The target was a protein from the S9 peptidase family, found in an unclassified member of the Alphaproteobacteria; the sequence may be only one domain of it. S9 enzymes are serine peptidases, which cut peptide chains. The binder was an antibody Fv, a heavy-chain and a light-chain variable domain. Structures and the direction of every binding change were computed, and no measurement has confirmed them.

Target sequence: MLPVDVSLYATPDMESRVVIRTSKGDTVTSKDYSSPRGANGYYVVNAKWSPDSQFFIYSMASSGGHSPWSFPMMVYSRQKKRIAGLSDMIEGRPTLSPDFHFAGPHTLVADTWKEPGSLDNKVPVTVDLEDAFAKLPAAD

Starting binder, the first template: VH: QVQLVQSGAEVKKPGESVKVSCKASGYTFTYYPIHWVRQAPGQGLEWMGWINIRKGKTQYNEKFKGRVTITADKSTSTAYMELSSLRSEDTAVYYCARALQGLGYWGQGTTVTVSS VL: DIQMTQSPSSLSASVGDRVTITCKASQNIDTYLAWYQQKPGKAPKLLISSADILISGVPSRFSGSGSGTDFTLTISSLQPEDFATYFCQQDYDSPFTFGQGTKVEIK

Structure prediction before any mutation:
Amino acid sequence: MLPVDVSLYATPDMESRVVIRTSKGDTVTSKDYSSPRGANGYYVVNAKWSPDSQFFIYSMASSGGHSPWSFPMMVYSRQKKRIAGLSDMIEGRPTLSPDFHFAGPHTLVADTWKEPGSLDNKVPVTVDLEDAFAKLPAAD
Amino acid sequence: QVQLVQSGAEVKKPGESVKVSCKASGYTFTYYPIHWVRQAPGQGLEWMGWINIRKGKTQYNEKFKGRVTITADKSTSTAYMELSSLRSEDTAVYYCARALQGLGYWGQGTTVTVSS
Amino acid sequence: DIQMTQSPSSLSASVGDRVTITCKASQNIDTYLAWYQQKPGKAPKLLISSADILISGVPSRFSGSGSGTDFTLTISSLQPEDFATYFCQQDYDSPFTFGQGTKVEIK
């Protein structure tokens, strides 16, 4: 069951828009992953709250267009009211698939490329989302 | 191990159709698109089209003017490329390839010969 | 369609030579450019993605550079196994076109 403060929308070109709102309906933040002609955007594949309900994770896939084909994974912090990319928490390593799971209340597990040019060498990464957000630079 | 295995060589007459298969293994088939690329004898590489398997979305090179159809069967992890109304200039090796960082994995190629 | 023009179309070189191949796009493609090597009778092999990312397992004598419209593949010290045909491909917008190829031959 998704909390009432997160909405996932699909555009006519099957690309996604993510909206996070307060219980009163005020927008906290939003991200639009659509593109002209649906050519170069992303769509949400998986979305889930952490077991402690403090972080919302959504993973996406490229919808078309350009290489590299990629699976951006995004994390919203309820406390910080901020969305950040998982790649920013793992030193720029891109994610290899849209799959993820939790190994604790806010411990995320996902597969990454071993190195930037890896085609199939995946390495699981385990991220404590509370620690990771505490280490991020201030929001822009 | 990621592997793409294509169907065997075909000999066709002008006006016929050919359907080449590309069986994928070693990865989650629906996560990555499949591209089709051909190469006429002594010529360069020519992009034909691609499929987003999860969404069923396709894009084609308009050079083929609707003669190409790309499909996928998720249950068998197999992509297909069908080229209709064959002409002698369609004689080529046809490749499937999986995209992630460029076209990183390629099938072995399928030779299609169109002769009158 | 985005046109990709390679230079030169062919070259002769000796083992140990530095080889430079260029690829020019008819419009800005940012860094959405890949390089492939192809030997006779074989499928192409990806060398470089995103203009300058060396694919795992490809020898470090290969490098790529460029952005926008002008791109370069460099082989710093040519080896016997590097005699092949090289292709660039833009993957910025459909159709994802290839350059015409550059054949690297033994001098």

Residues were numbered sequentially along each chain. The target site joined strand residues (Met14, Tyr43, Val45, Ala61, Ser62) to several loops. One loop ran from Arg37 to Asn40, another from Ser63 to Trp69, and others held Asp13, Phe71, Leu96 to Asp99 and Glu115 to Asp120. The surface was therefore mixed: aromatic and proline patches, flexible glycines, and acidic residues at Asp13, Asp99, Glu115 and Asp120.

## Trial 1: heavy-chain 100 and 101, light-chain 96

The replacements were tyrosine in place of heavy-chain Leu100, glutamate in place of heavy-chain Gln101 and histidine in place of light-chain Phe96. Predicted binding was about unchanged, so the template stayed. In CDR-H3, Leu100 had packed on target Trp113 and Leu119; Tyr100 packed on Trp69, Phe71, Leu96 and Leu119. Gln101 had packed on Trp113 and Gly117 and hydrogen-bonded to the backbone of Ser118, whereas Glu101 made only slight contact with the target. His96, in CDR-L3, lost the packing of Phe96 on Gly65. The added aromatic contact may have offset these losses.

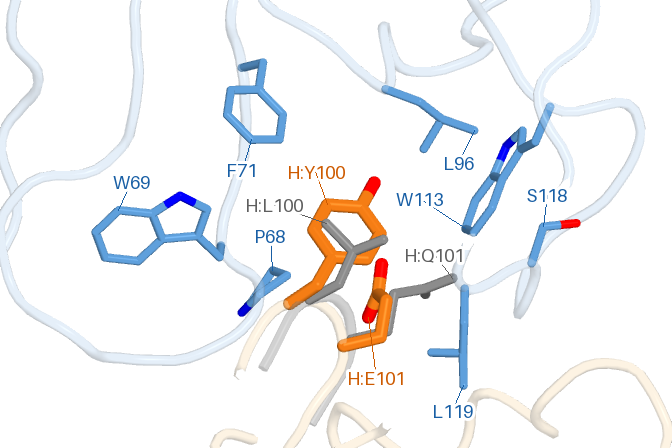
Tyrosine in place of heavy-chain Leu100 and glutamate in place of Gln101, with old side chains in gray, new ones in orange and target residues, including Trp69, Phe71 and Leu119, in blue. Throughout, dashed lines are the polar contacts of just the one model drawn; only those that persist from model to model count as bonds in the text.

## Trial 2: heavy-chain 33 and 101, light-chain 32

The replacements were tryptophan in place of heavy-chain Pro33, tryptophan in place of heavy-chain Gln101 and asparagine in place of light-chain Tyr32. Together they were predicted to weaken binding, and the template was kept. Trp33, in CDR-H1, gained packing on target Ser62, Ser63 and Gly64, where Pro33 had made no steady contact. Trp101 packed on Trp69, Trp113 and Leu119 but gave up the side-chain hydrogen bond to Ser118. In CDR-L1, Asn32 lost Tyr32's packing on His66. New aromatic contacts evidently did not guarantee a gain, and the contacts do not show which replacement did the harm.

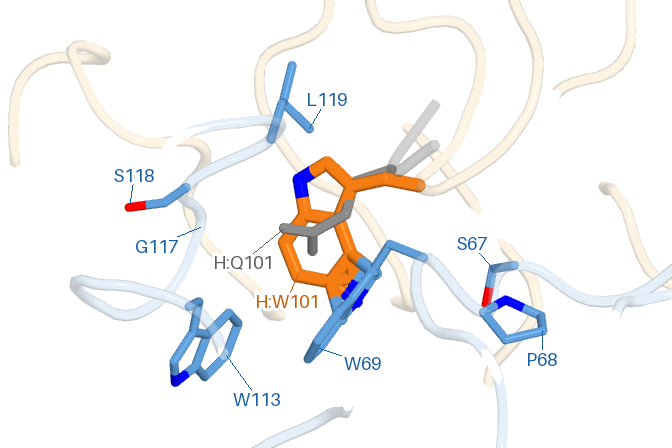
Tryptophan in place of heavy-chain Gln101, near target Trp69, Trp113 and Leu119.

## Trial 3: heavy-chain 31 and 100, light-chain 55

The replacements were phenylalanine in place of heavy-chain Tyr31, isoleucine in place of heavy-chain Leu100 and tyrosine in place of light-chain Ile55. Predicted binding was greatly reduced, and the template was retained. Tyr31, in CDR-H1, had packed on target Phe71, Ser97, Pro98 and Asp99 and hydrogen-bonded to Asp99. Leu100 had packed on Trp113 and Leu119, and Ile55, in CDR-L2, on Leu119. The altered binder could not be placed reliably, so its new contacts are unknown. Phenylalanine lacks tyrosine's hydroxyl and could not have kept the bond to Asp99, which may have contributed.

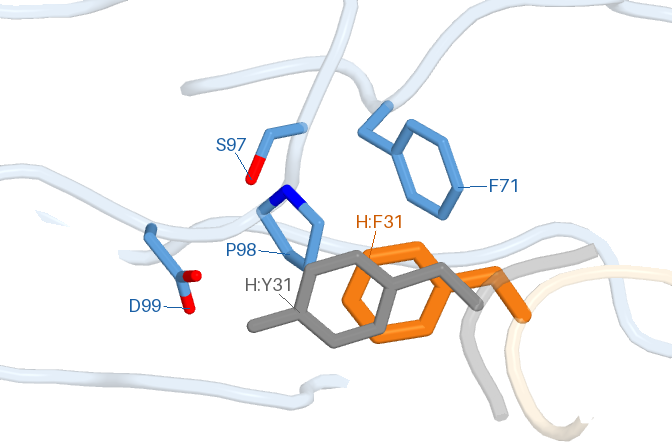
Phenylalanine in place of heavy-chain Tyr31, near target Phe71, Pro98 and Asp99.

## Trial 4: heavy-chain 102, light-chain 32

The replacements were methionine in place of heavy-chain Gly102 and histidine in place of light-chain Tyr32. The pair was predicted to diminish binding, and the template stood. Gly102, in CDR-H3, had made only faint contact with target Ser67, and Met102 did no more. His32 exchanged Tyr32's packing on His66 for a hydrogen bond to the backbone of Ser67. The contacts do not explain why this exchange, or the bulkier residue at 102, should have cost binding.

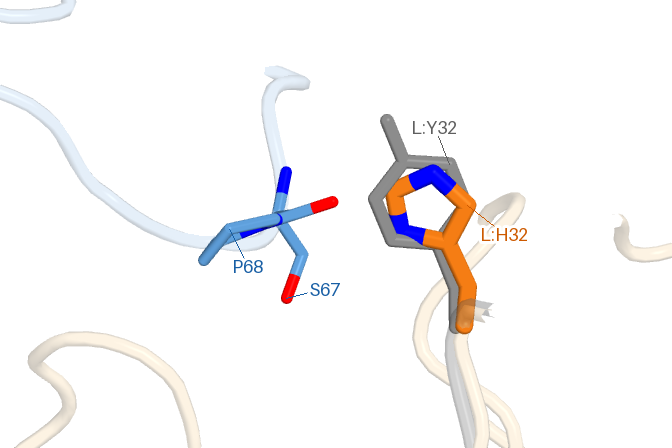
Histidine in place of light-chain Tyr32, near target Ser67 and Pro68, with the old binder laid onto the new pose.

## Trial 5: heavy-chain 100 and 105, light-chain 93

The replacements were proline in place of heavy-chain Leu100, asparagine in place of heavy-chain Tyr105 and proline in place of light-chain Asp93. Predicted binding was about unchanged, and the template was not altered. Pro100 kept the packing on target Trp113, lost that on Leu119, and gained packing and a backbone-to-backbone hydrogen bond at Trp69. Tyr105, also in CDR-H3, had packed on Leu119 and Asp120 and hydrogen-bonded to Asp120; Asn105 only grazed Asp120. In CDR-L3, Pro93 lost Asp93's slight contact with Arg37. The gains at Trp69 may have balanced the losses.

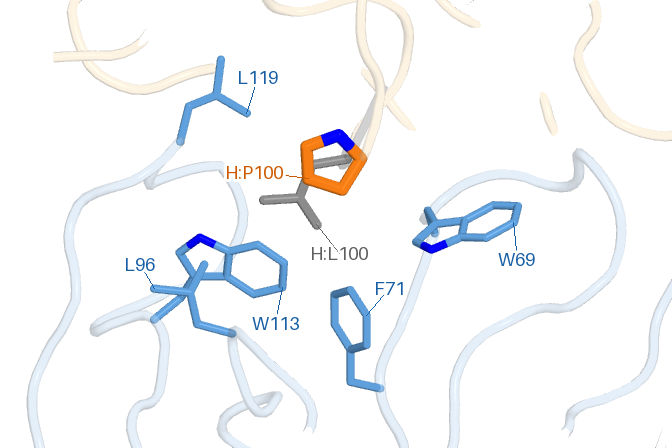
Proline in place of heavy-chain Leu100, near target Trp69, Trp113 and Leu119.

## Trial 6: heavy-chain 55, light-chain 32 and 92

The replacements were arginine in place of heavy-chain Lys55, leucine in place of light-chain Tyr32 and tryptophan in place of light-chain Tyr92. The set was predicted to be harmless, with no clear gain, so the template remained. Arg55, in CDR-H2, kept the packing on target Met14 and Tyr43 and added packing on Ser63 and hydrogen bonds to the backbone of Asp13 and Ser63. Leu32 lost the packing on His66, while Trp92, like Tyr92, made only slight contact with Asn40 and His66. Heavy-chain Arg98 also formed a salt bridge with Asp120, and Leu100 lost its packing on Trp113. Gains and losses may have cancelled.

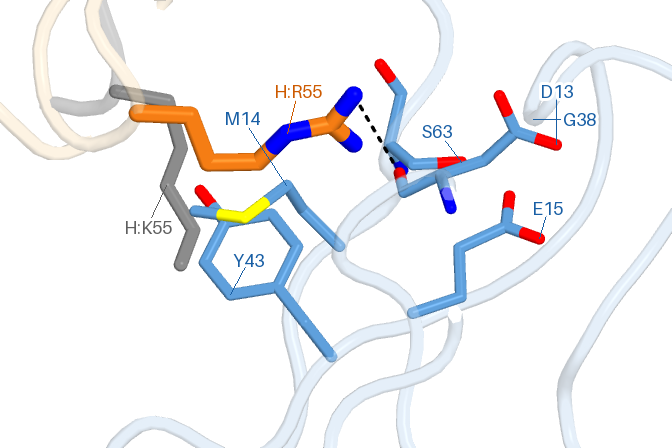
Arginine in place of heavy-chain Lys55, near target Asp13, Met14, Tyr43 and Ser63.

## Trial 7: light-chain 32 and 54

The replacements were threonine in place of light-chain Tyr32 and methionine in place of light-chain Leu54. Predicted binding again held about level, and the template carried over. Thr32 lost the aromatic packing on target His66 and kept only a slight contact with Ser67. Met54, in CDR-L2, stayed at the edge, lightly touching Pro116 and Gly117 where Leu54 had touched Gly117. The packing on His66 thus appeared dispensable, at least in this combination.

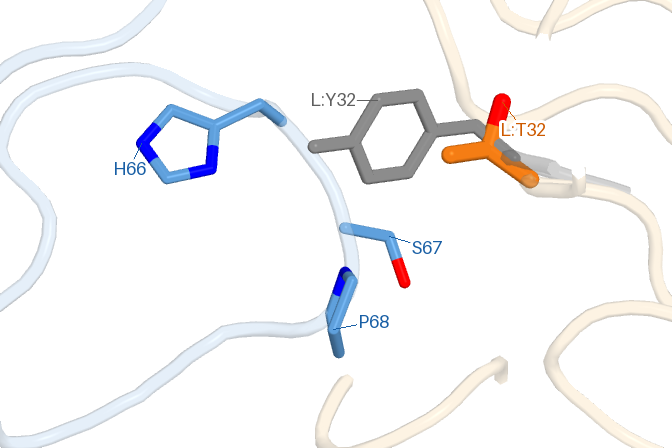
Threonine in place of light-chain Tyr32, near target His66, Ser67 and Pro68.

## Trial 8: heavy-chain 32, light-chain 53

The replacements were tryptophan in place of heavy-chain Tyr32 and tyrosine in place of light-chain Ile53. They were predicted to be strongly harmful, and the template was kept. Trp32, in CDR-H1, still packed on target Phe71 and added Trp69 and Leu96, but lost Tyr32's hydrogen bond to the backbone of Leu96. Tyr53, in CDR-L2, gave up packing on Pro116 for a faint contact with Trp113. Elsewhere, heavy-chain Gln101 lost its bond to Ser118 and light-chain Ile55 its packing on Leu119. The larger side chains may have disturbed their neighbours, though neither replacement can be singled out.

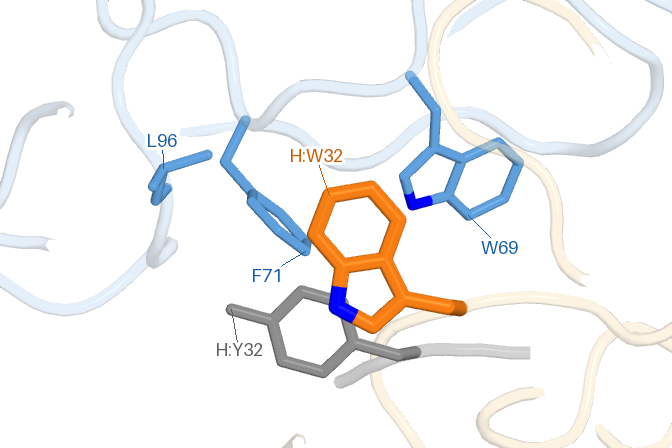
Tryptophan in place of heavy-chain Tyr32, near target Trp69, Phe71 and Leu96.

## Trial 9: heavy-chain 101, light-chain 56

The replacements were arginine in place of heavy-chain Gln101 and tyrosine in place of light-chain Ser56. Predicted binding was improved, and both replacements entered the new template. Arg101 gave up Gln101's contacts with target Trp113, Gly117 and Ser118; it packed on Pro68, hydrogen-bonded to that residue's backbone, and paired backbone to backbone with Ser67. Tyr56, in CDR-L2, kept Ser56's backbone-to-backbone bond with Gly117 and added packing on Glu115 and Gly117. Heavy-chain Arg98 also gained a salt bridge with Asp120. Longer side chains with both polar and packing surface may have suited this mixed site, but the two effects were not separated.

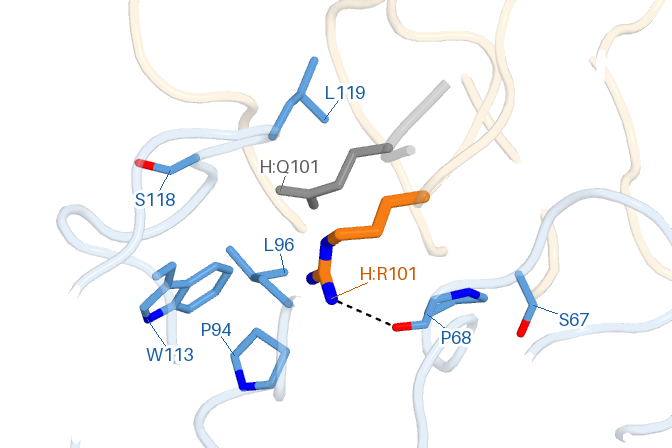
Arginine in place of heavy-chain Gln101, near target Ser67, Pro68 and Trp113.

## Trial 10: heavy-chain 101, light-chain 96

The replacements were lysine in place of heavy-chain Arg101 and tyrosine in place of light-chain Phe96. Against the new template, the pair was expected to hurt binding, and neither was adopted. Lys101 left target Ser67 and Pro68, packed on Trp69 and Trp113, and hydrogen-bonded to the backbone of Pro116. Tyr96 gained packing on Gly65 and a hydrogen bond to its backbone, where Phe96 had touched Ala39 and His66 only lightly. Light-chain Tyr56 lost its packing on Gly117. Lysine kept the positive charge, so charge alone probably does not account for arginine's place at 101.

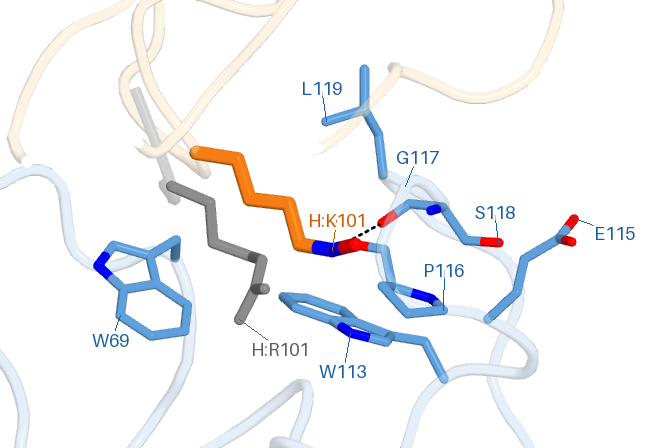
Lysine in place of heavy-chain Arg101, near target Trp69, Trp113 and Pro116.

## Trial 11: heavy-chain 55 and 101, light-chain 56

The replacements were arginine in place of heavy-chain Lys55, aspartate in place of heavy-chain Arg101 and phenylalanine in place of light-chain Tyr56. Binding was predicted to be much weaker, and the template went forward untouched. Arg55 kept the packing on target Met14 and Tyr43 and added a hydrogen bond to the backbone of Met14. Asp101 still packed on Pro68 but lost both hydrogen bonds Arg101 had made. Phe56 kept the backbone bond with Gly117 and the packing on Glu115, moving its other packing from Gly117 to Ser118. Aspartate's shorter, negatively charged side chain may have been a poor substitute for arginine.

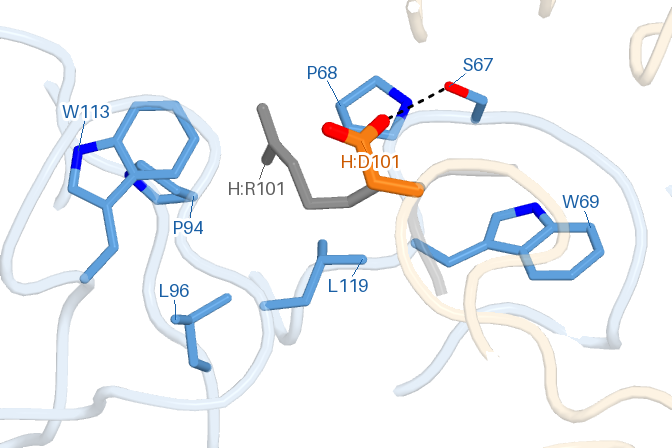
Aspartate in place of heavy-chain Arg101, near target Ser67, Pro68 and Trp69.

## Trial 12: heavy-chain 31 and 98, light-chain 50

The replacements were alanine in place of heavy-chain Tyr31, glycine in place of heavy-chain Arg98 and isoleucine in place of light-chain Ser50. The set was predicted to weaken binding severely, leaving the template in place. Tyr31 had packed on target Phe71, Pro98 and Asp99 and hydrogen-bonded to Asp99; Arg98, in CDR-H3, had held a salt bridge with Asp120. Ser50, in CDR-L2, had only brushed Pro68. No dependable placement of the altered binder emerged. Alanine has no aromatic ring or hydroxyl and glycine no charge, so losing those anchors is a plausible cause.

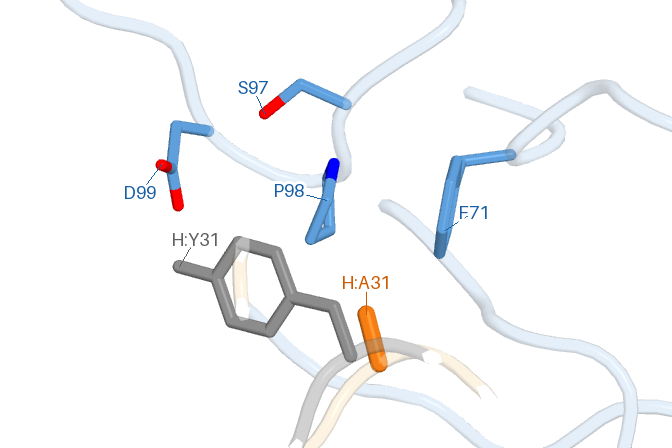
Alanine in place of heavy-chain Tyr31, near target Phe71, Pro98 and Asp99.

## Trial 13: heavy-chain 50 and 98

The replacements were serine in place of heavy-chain Trp50 and histidine in place of heavy-chain Arg98. Predicted binding fell sharply, and the template was unchanged. Trp50, in CDR-H2, had packed on target Ser63 and Gly64, and Arg98 had kept its salt bridge with Asp120. The new contacts could not be modelled with confidence. Serine offers far less packing surface than tryptophan, which may explain part of the loss, but the change at 98 came with it.

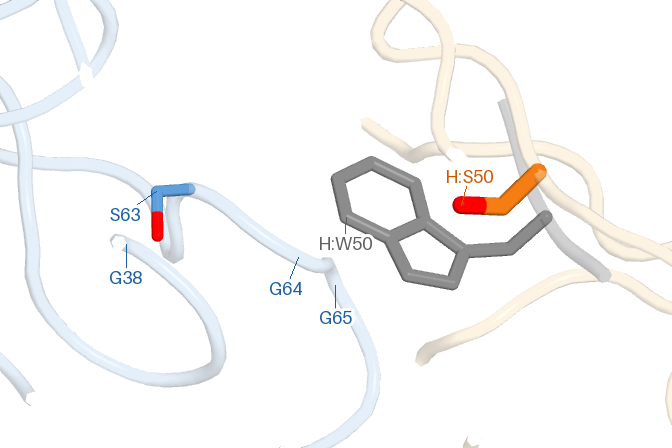
Serine in place of heavy-chain Trp50, near target Ser63, Gly64 and Gly65.

## Trial 14: heavy-chain 54, 57 and 100

The replacements were methionine in place of Arg54, arginine in place of Lys57 and alanine in place of Leu100, all in the heavy chain. Together they were predicted to boost binding, and all three joined the template. Met54, in CDR-H2, packed on target Tyr43 and Val45, where Arg54 had packed on Tyr43 alone. Arg57 kept Lys57's salt bridge with Asp13, added packing on Asp13 and Gly38, and hydrogen-bonded to the backbone of Arg37 and Gly38. Ala100 lost Leu100's packing on Ser70 and Phe71. A nonpolar side chain beside Tyr43 and Val45, and a positive one beside Asp13, plausibly suited their surroundings.

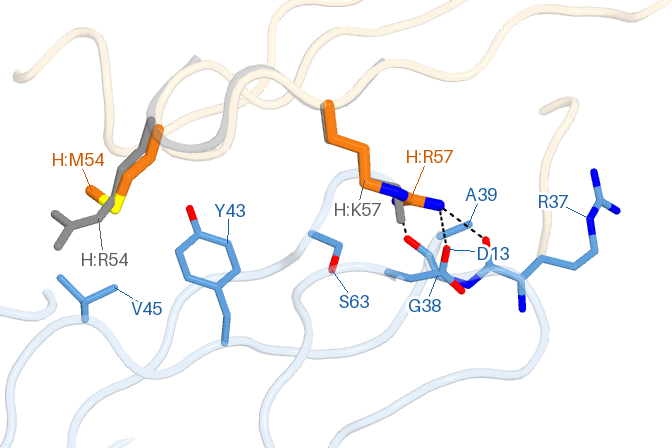
Arginine in place of heavy-chain Lys57 and methionine in place of Arg54, near target Asp13, Gly38, Tyr43 and Val45.

## Final design

The template after this trial was the best overall, with predicted binding far better than the start. It carried heavy-chain Met54, Arg57, Ala100 and Arg101, and light-chain Tyr56.

Final binder: VH: QVQLVQSGAEVKKPGESVKVSCKASGYTFTYYPIHWVRQAPGQGLEWMGWINIMKGRTQYNEKFKGRVTITADKSTSTAYMELSSLRSEDTAVYYCARAARGLGYWGQGTTVTVSS VL: DIQMTQSPSSLSASVGDRVTITCKASQNIDTYLAWYQQKPGKAPKLLISSADILIYGVPSRFSGSGSGTDFTLTISSLQPEDFATYFCQQDYDSPFTFGQGTKVEIK

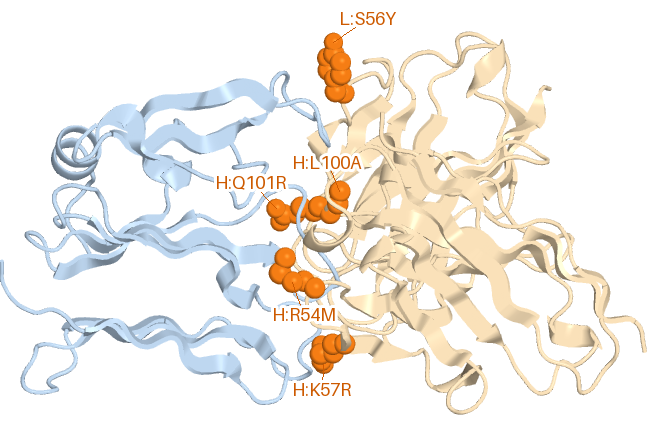
The whole final complex, with the target in pale blue, the binder in pale orange and the side chains that differ from the start as orange spheres.

## What this target wants from a binder

The predictions favor a heavy chain that carries most of the interface. They favor tyrosine at 31, packed on target Phe71 and Pro98 and bonded to Asp99, tyrosine at 32 on Phe71, and tryptophan at 50 against Ser63 and Gly64. Every replacement tried at these positions was predicted to do great harm, though always alongside others. Arginine at 98, paired with Asp120, is favored with the same doubt.

In CDR-H2, they favor a nonpolar side chain at 54 for Tyr43 and Val45, and arginine at 57 for Asp13 and the Arg37–Gly38 backbone. Both arrived together, so their shares are unknown. Position 55 suits a long, positive side chain over Met14 and Tyr43, with no clear preference for arginine over lysine.

At 101, arginine is favored over the alternatives tried, although its contacts shifted and in the final model it packed on Trp69. Tryptophan, lysine and aspartate all appeared in weaker combinations. Light-chain 56 favors tyrosine, packed on Glu115 and Gly117. Heavy-chain 100 looks tolerant, since tyrosine and proline were harmless in their sets and alanine came with a gain. Light-chain 32 gave mixed results: leucine and threonine were tolerated, but asparagine and histidine sat in weaker sets.

The predictions advise against removing the aromatic anchors or the positive charge facing Asp120, and against assuming that a larger aromatic side chain, or one more contact, will strengthen binding.